An arginine near the end of a helix sits in the middle of this binding site, between a largely polar helical face and a pair of strands joined by a loop. The target is an HTH arsR-type domain-containing protein from Pseudomonadota, and the binder is a 92-residue minibinder.

Target sequence: MEQKDKIDFQSGAADAAELLKKMSNPHRLLILCSLMNDELSVSELNERIDLSQSALSQHLASLRQANLVTTRKEKQTVLYQLNSNEVIQIISTLHSIYCAE

Starting binder: GYSEKEVKKVFKKVKKELEKYLKENGIKYEIEYESEEGNAFLLKLEGYGHIEAFYDKNTNDGEFLLIADKVEKKLYDELEKILEKVVKEILN

The two are predicted to dock like this:
Amino acid sequence: MEQKDKIDFQSGAADAAELLKKMSNPHRLLILCSLMNDELSVSELNERIDLSQSALSQHLASLRQANLVTTRKEKQTVLYQLNSNEVIQIISTLHSIYCAE
Amino acid sequence: GYSEKEVKKVFKKVKKELEKYLKENGIKYEIEYESEEGNAFLLKLEGYGHIEAFYDKNTNDGEFLLIADKVEKKLYDELEKILEKVVKEILN
Repeated sequence: MEQKDKIDFQSGAADAAELLKKMSNPHRLLILCSLMNDELSVSELNERIDLSQSALSQHLASLRQANLVTTRKEKQTVLYQLNSNEVIQIISTLHSIYCAE
Repeated sequence: GYSEKEVKKVFKKVKKELEKYLKENGIKYEIEYESEEGNAFLLKLEGYGHIEAFYDKNTNDGEFLLIADKVEKKLYDELEKILEKVVKEILN
């Protein structure tokens, strides 16, 4: 029992560390924070984030691969959103600490 | 969803067919970005904005998508038809 619980904690810690590693970029954090309360197109994200379209697209591709964001198609527009409630919880916490009212 | 090999195979063909269409229609372009995984690429269209094609594994158990920025609807629709056709041909 203790050995199994120890293995489960180690697996969870590795997963959490991988997630945090994928987030550990100021531009990626700004993207994630921008999506906290909004679904945004690439154009709308680019209006808020001072990056070239190429750099923004590369960050978005990395965030999709890391399961941090997903998309929803609305007619001809593709909108980004945070991928899960767990991601929302993490970003909401960071937002409350660093961007508090 | 689709395997990484299947997705990569789709994008190899999609890129080729989109480039062919753009050349045949006199639309100059540059490849701005290609993902290392072979599941996304970004084109900058001269006189237009950008076209990005990518696979989102997180949407509806996997979806192939085309994004356009500052590109006319008619052109976007034709490029999207090409994406859909290639996906069907390879993954059917």

All structures and binding effects here come from computation, not measurement. Each design mutates the running best, which is initially the starting binder.

## Design 1: E52D/D56N

On the binder's third strand, Glu52 hydrogen-bonds to target Ser57, while Asp56 rests against target Arg64 and hydrogen-bonds to Thr70 and Thr71. When it comes to E52D/D56N, predicted binding gets far worse. The model cannot place this variant reliably, so neither the shorter side chain nor the lost charge can be singled out.

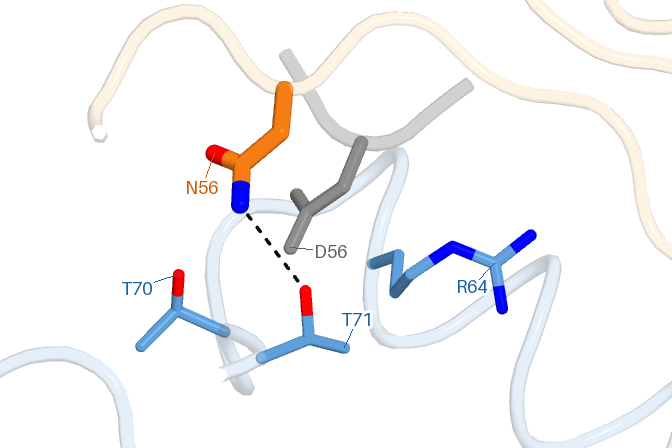
D56N, with the old side chain in gray, the new one in orange and target Arg64, Thr70 and Thr71 in blue. These views use one predicted model apiece and draw its polar contacts as dashes; the description keeps to bonds found in a majority of the models.

## Design 2: K73E

Binder Lys73, in the second helix, leans on target Gln76. Against the running best, the K73E variant's predicted binding is judged about equivalent, and it is not kept. The glutamate only grazes Gln76, suggesting that this side-chain contact matters little.

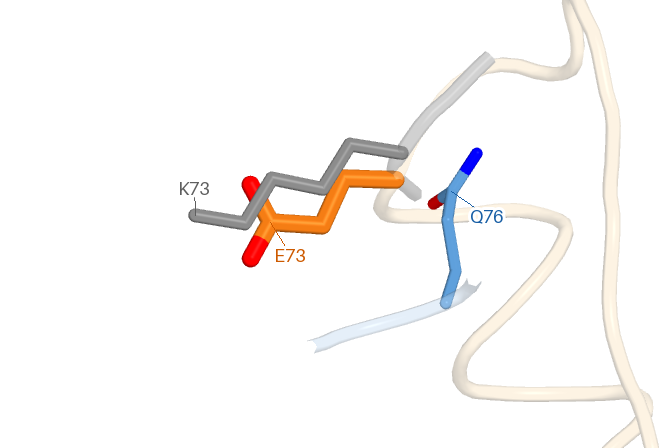
Binder mutation K73E beside target Gln76.

## Design 3: K57N

Lys57, in a binder loop, lies against target Gln65 and hydrogen-bonds to its backbone and to target Asn67. The computed effect of K57N is roughly neutral for binding, and lysine stays. Asparagine makes no lasting target contact, so the lysine's bonds appear dispensable.

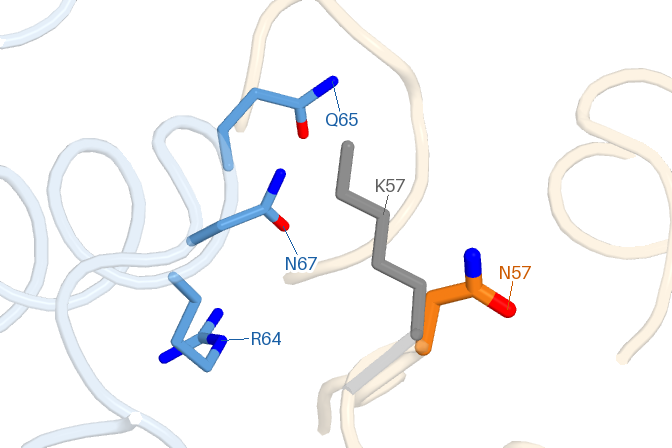
K57N with target Arg64, Gln65 and Asn67.

## Design 4: F54L

Phe54, on the binder's third strand, sits against target Arg64 and Thr71. With F54L, modelled binding gets worse. Leucine keeps Arg64 but loses Thr71, and contacts along the binder's first strand shift. In this background, the smaller side chain may fill the space less well.

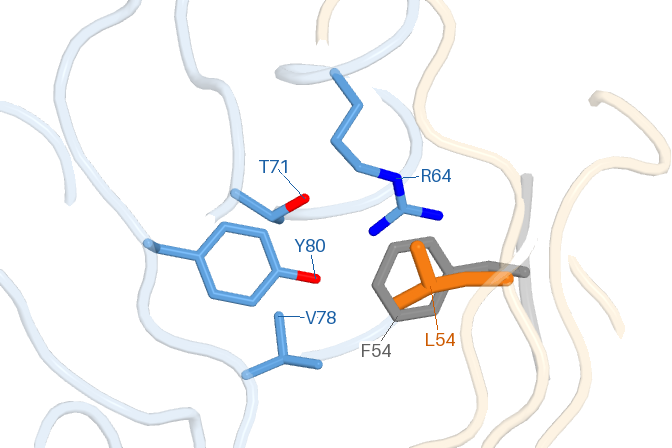
F54L with target Arg64, Thr71, Val78 and Tyr80.

## Design 5: I67N

Ile67, on the binder's fourth strand, makes a nonpolar contact with target Val78. The I67N variant's predicted binding is judged far better, and it becomes the running best. Asparagine still touches Val78 and adds a hydrogen bond to its backbone, while binder Phe54 now reaches Val78 too. The likely advantage is that an amide can satisfy an exposed backbone group on the target strand, which a hydrocarbon side chain cannot do.

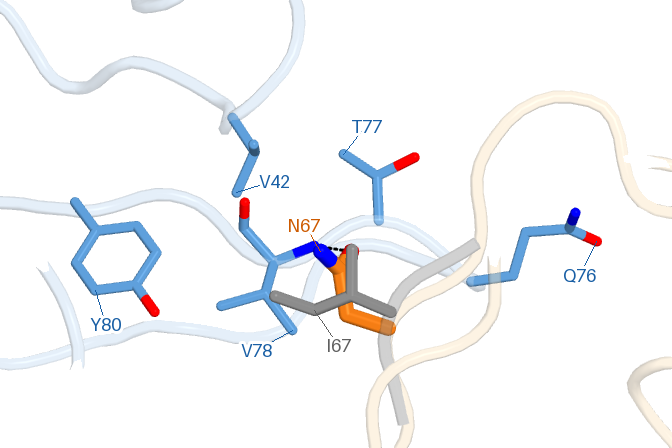
I67N among target Val42, Gln76, Thr77, Val78 and Tyr80.

## Design 6: A68G

Ala68, in the loop after the binder's fourth strand, shares a backbone-to-backbone hydrogen bond with target Gln76. The predicted effect of A68G is strongly unfavorable. No dependable bound arrangement emerges. Glycine has the backbone groups needed for the same bond, so the cause is unclear, though this particular sequence may tolerate extra flexibility poorly.

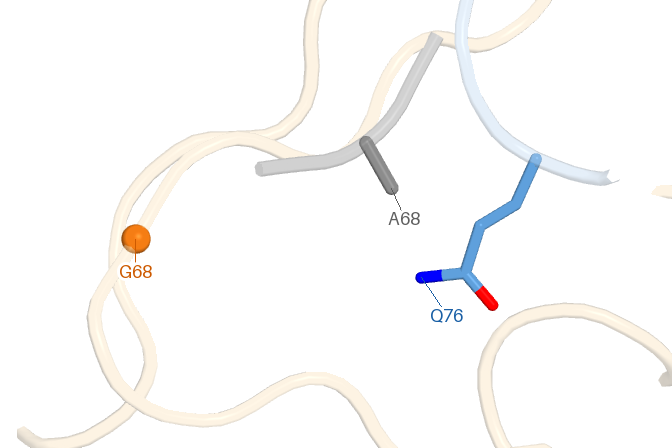
A68G near target Gln76, with the variant laid onto the earlier design's pose.

## Design 7: H50L

His50, on the binder's third strand, touches and hydrogen-bonds to target Gln53. As for H50L, predicted binding stays about where it was, and histidine is retained. Leucine touches Gln53 without the hydrogen bond. Either packing is enough here, or changes elsewhere, including a salt bridge from binder Glu52 to target Arg64, compensate.

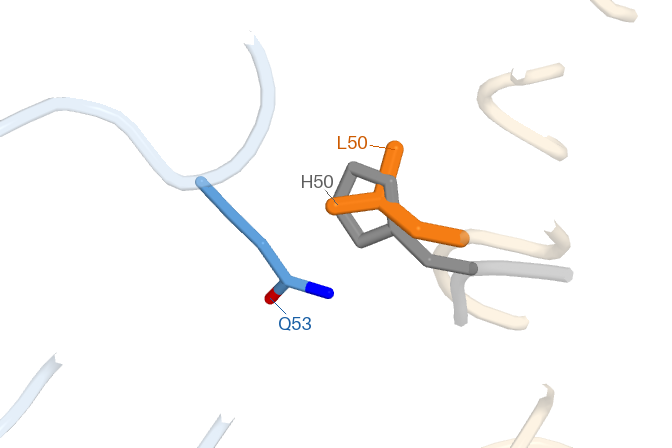
H50L beside target Gln53.

## Design 8: D56I

Binder Asp56 lies against target Arg64 and Thr71, hydrogen-bonding to Thr70 and to both the side chain and backbone of Thr71. Compared with the running best, the D56I variant is predicted to bind far worse. Isoleucine touches all three residues but makes none of those bonds, and neighboring binder Lys57 and Asn58 lose bonds to the target backbone. It probably covers polar groups without giving them a partner.

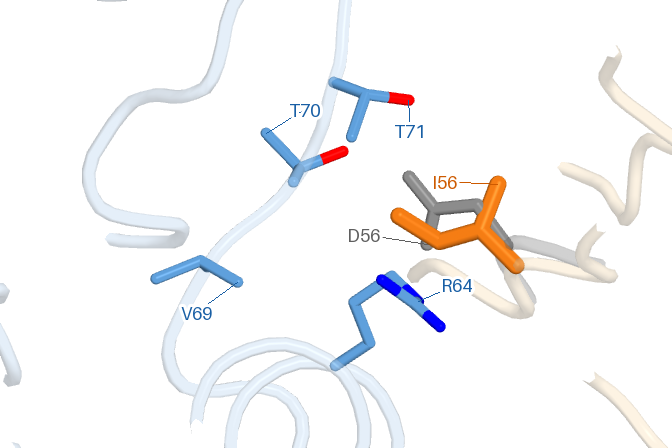
D56I with target Arg64, Val69, Thr70 and Thr71.

## Design 9: L65F

Leu65, on the binder's fourth strand, rests on target Lys73. The modelled effect of L65F is unfavorable for binding. Phenylalanine spreads across target Arg72, Lys73 and Val78, but binder Asp56 loses its packing against target Thr71. The larger ring may gain its contacts at the expense of the fit nearby.

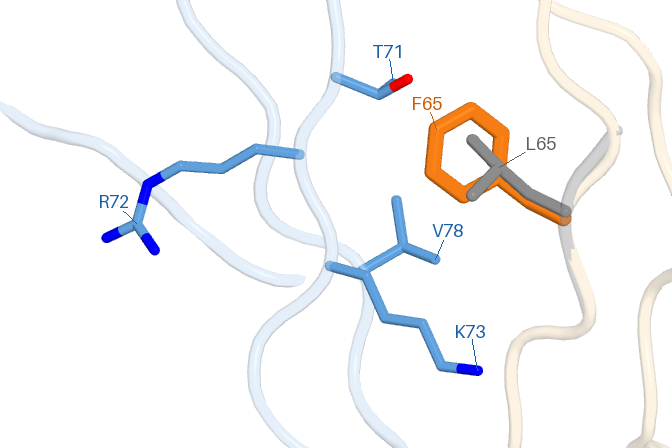
L65F with target Thr71, Arg72, Lys73 and Val78.

## Design 10: E19K/V71L

Glu19, in the binder's first helix, has no persistent target contact, while binder Val71 hydrogen-bonds to target Gln76 through its loop backbone. When it comes to E19K/V71L, predicted binding gets far worse. The complex is too uncertain for its contacts to be read, and the charge reversal, the larger loop residue or both could be responsible.

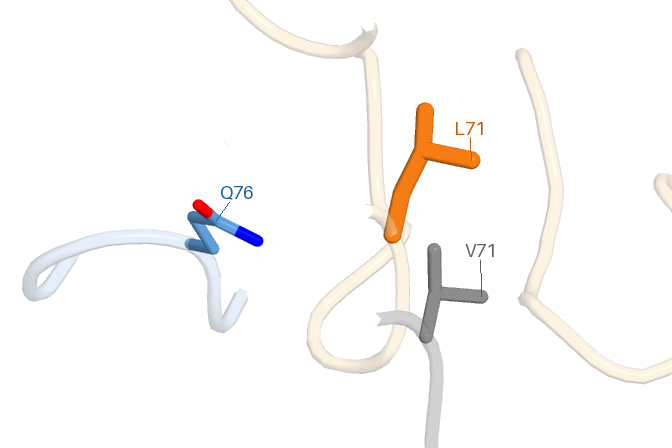
V71L beside target Gln76.

## Design 11: D56G

This mutation removes the side chain of binder Asp56, which touches target Arg64 and bonds to Thr70 and Thr71. The D56G variant's computed binding is judged worse than that of the running best. Glycine holds no stable contact, and binder Lys57 lets go of target Gln65. As with isoleucine, the missing hydrogen bonds are the likely cost. The penalty may be milder because glycine puts no nonpolar bulk over the threonines.

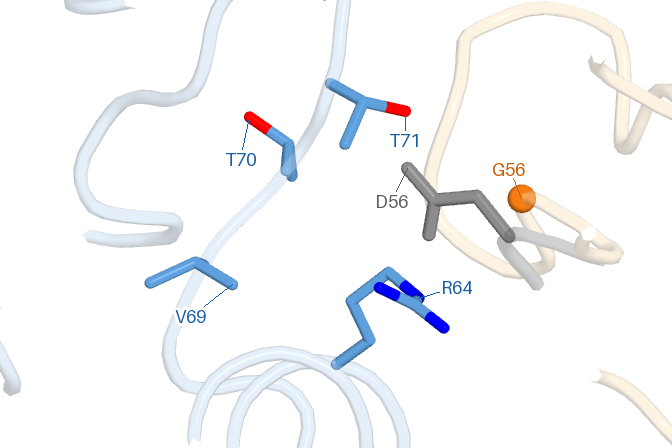
D56G with target Arg64, Val69, Thr70 and Thr71.

## Design 12: V71H

Binder Val71 meets target Gln76 through a hydrogen bond from its backbone. The expected effect of V71H is unfavorable for binding. Histidine only brushes Gln76, and binder Asp56 loses its bond to target Thr70. A side chain can influence where its backbone sits, and the branched valine may help position this loop.

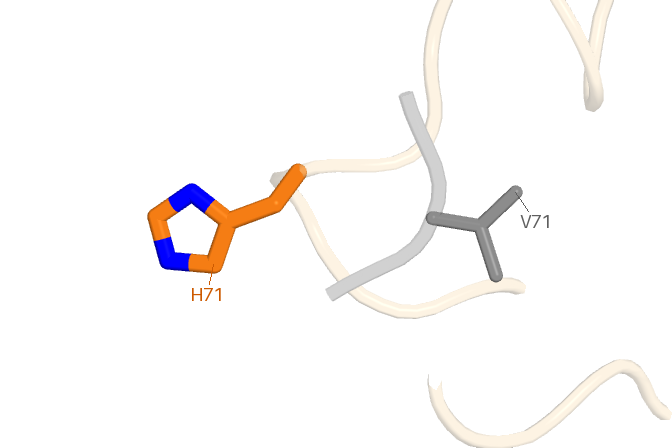
V71H, with the old binder laid onto the new pose and no target residue close enough to draw.

## Design 13: F54L/A68G

Binder Phe54 now touches target Arg64, Thr71 and Val78, and binder Ala68 pairs with the backbone of target Gln76. With F54L/A68G, predicted binding gets better, and both mutations join I67N in the running best.

Leucine keeps Arg64 and Val78, glycine keeps the backbone bond, and binder Glu36 gains contacts with target Gln58. Each mutation was unfavorable alone, although F54L was tried before I67N was present. Two smaller residues may together let the binder settle differently, but neither can take sole credit.

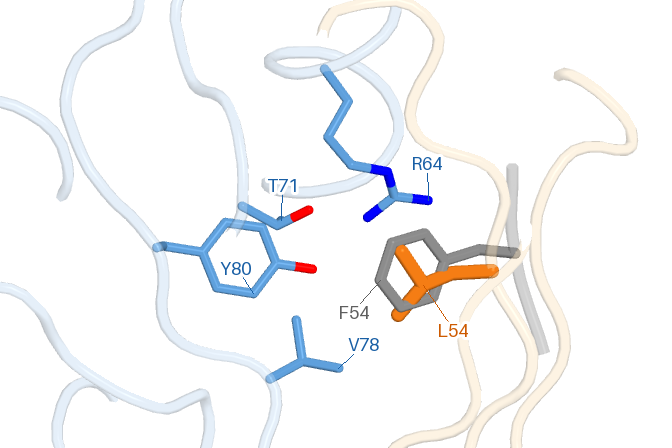
F54L with target Arg64, Thr71, Val78 and Tyr80.

## Design 14: N67T

Binder Asn67 touches target Val78 and hydrogen-bonds to its backbone. Set against the running best, the N67T variant is predicted to bind far worse. Threonine still touches Val78 but bonds to the backbone of target Gln76 instead, and binder Leu54 loses Val78. Together with the isoleucine comparison, this suggests that polarity is not enough: the side chain must reach the Val78 backbone.

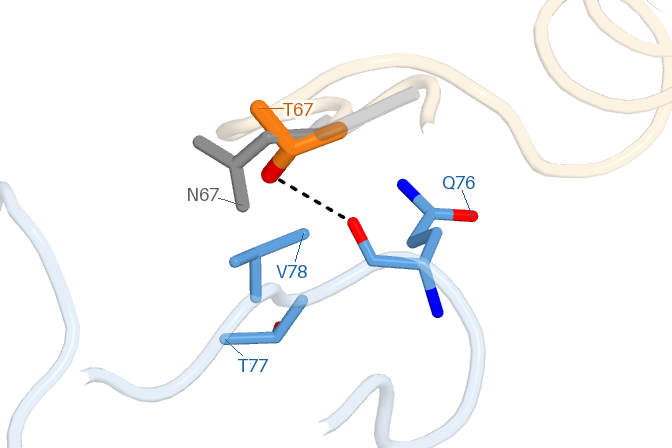
N67T with target Gln76, Thr77 and Val78.

## Design 15: Y33M

Tyr33, on the binder's first strand, lies across Ser54, Ser57 and Gln58 of the target helix and hydrogen-bonds to the Ser57 backbone. The predicted effect of Y33M is favorable, and it is carried forward. Methionine covers the same residues without that bond, while binder Glu4, Asn39 and Leu42 gain contacts with target Gln65, Ala61 and Ser54, respectively. A flexible side chain may fit the helix more closely than a rigid ring.

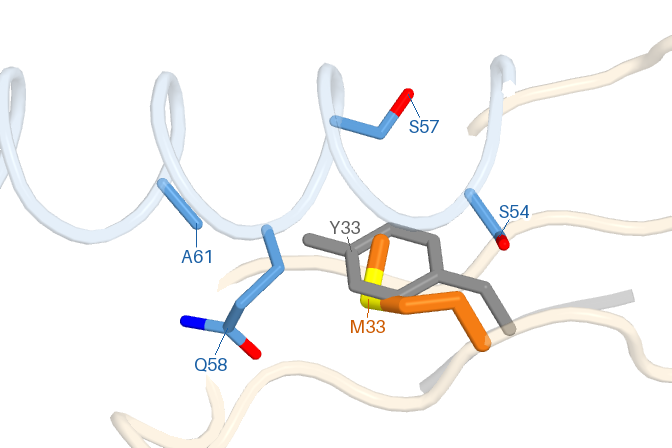
Y33M with target Ser54, Ser57, Gln58 and Ala61.

## Design 16: G68Y

The backbone of binder Gly68 hydrogen-bonds to both the backbone and side chain of target Gln76. As for G68Y, modelled binding gets worse. Tyrosine touches and bonds to Gln76 through its side chain, but the backbone bonds from binder positions 68 and 71 disappear. Its bulk probably disrupts the close pairing of the two loops.

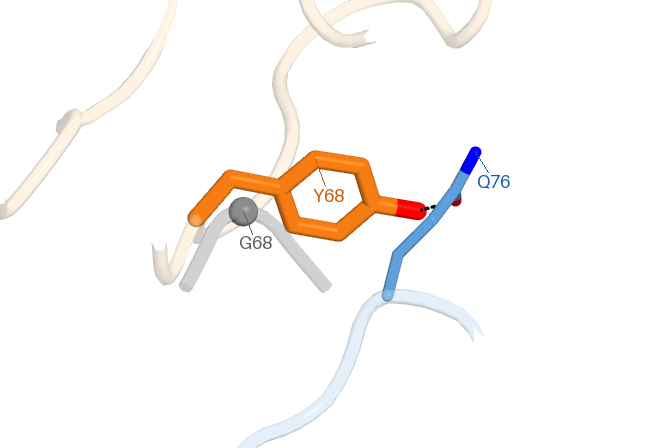
G68Y beside target Gln76.

## Design 17: N39L

Asn39, in a binder loop, touches target Ala61 and hydrogen-bonds to its backbone and to Gln65, while its own backbone bonds to target Arg64. The N39L variant's predicted binding is judged far worse. The model finds no convincing placement for it. Leucine is similar in size but has no amide, so lost side-chain hydrogen bonds are a plausible cause.

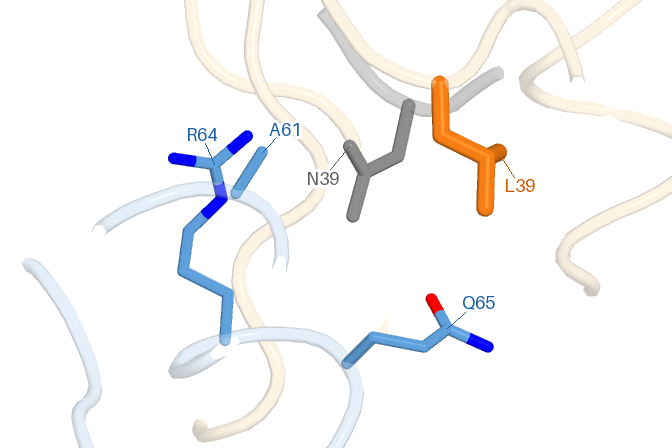
N39L near target Ala61, Arg64 and Gln65, with the variant laid onto the earlier design's pose.

## Design 18: M33Y/S35D

Binder Met33 covers target Ser54, Ser57 and Gln58, while Ser35, in the following binder loop, skims target Gln58 and Ala61. The computed effect of M33Y/S35D is strongly unfavorable, and no reliable complex results. Restoring tyrosine alone would recreate design 13, which has a defined interface, so the aspartate probably accounts for the further loss. There may be little room for a charged group so near the helix.

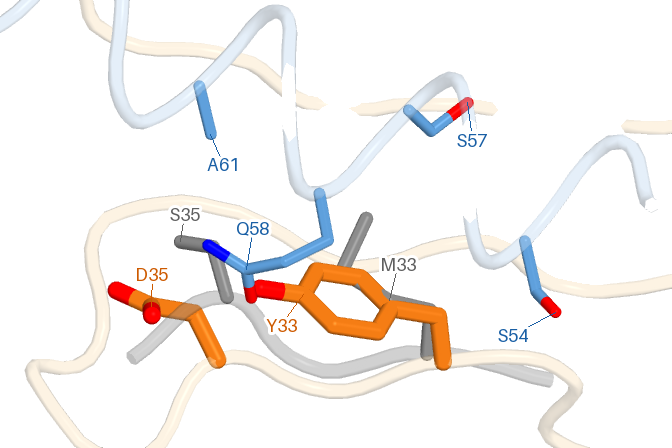
M33Y/S35D near target Ser54, Ser57, Gln58 and Ala61, with the variant laid onto the earlier design's pose.

## The overall best

Design 15, carrying Y33M/F54L/I67N/A68G, ranks highest. It is predicted to bind far better than the starting binder, and its interface is modelled with confidence.

Final binder: GYSEKEVKKVFKKVKKELEKYLKENGIKYEIEMESEEGNAFLLKLEGYGHIEALYDKNTNDGEFLLNGDKVEKKLYDELEKILEKVVKEILN

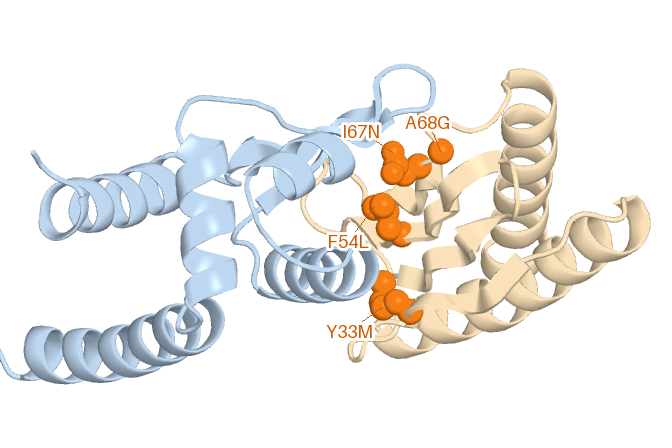
The whole final complex, with the target in pale blue, the binder in pale orange and the side chains that differ from the start as orange spheres.

## What this target wants

The predictions favor short polar side chains at specific hydrogen-bonding sites: binder Asp56 at target Thr70 and Thr71, binder Asn67 at the backbone of target Val78, and binder Asn39 at target Ala61 and Gln65. They also favor a binder loop that meets target Gln76 through its backbone, with a small residue at 68 and valine at 71.

Around these sites, the models prefer moderately sized nonpolar residues on the binder: Met33 on the target helix, Leu65 against target Lys73 and Val78, and Leu54 against target Arg64 and Val78. Leu54 and Gly68 are best treated as a pair, since their predicted benefit appears only when they come together. Binder positions 50, 57 and 73 tolerate the substitutions tried.

The predictions argue against nonpolar side chains at binder positions 39, 56 and 67, glycine at 56, threonine at 67, bulky rings at 65, 68 and 71, and probably aspartate at 35.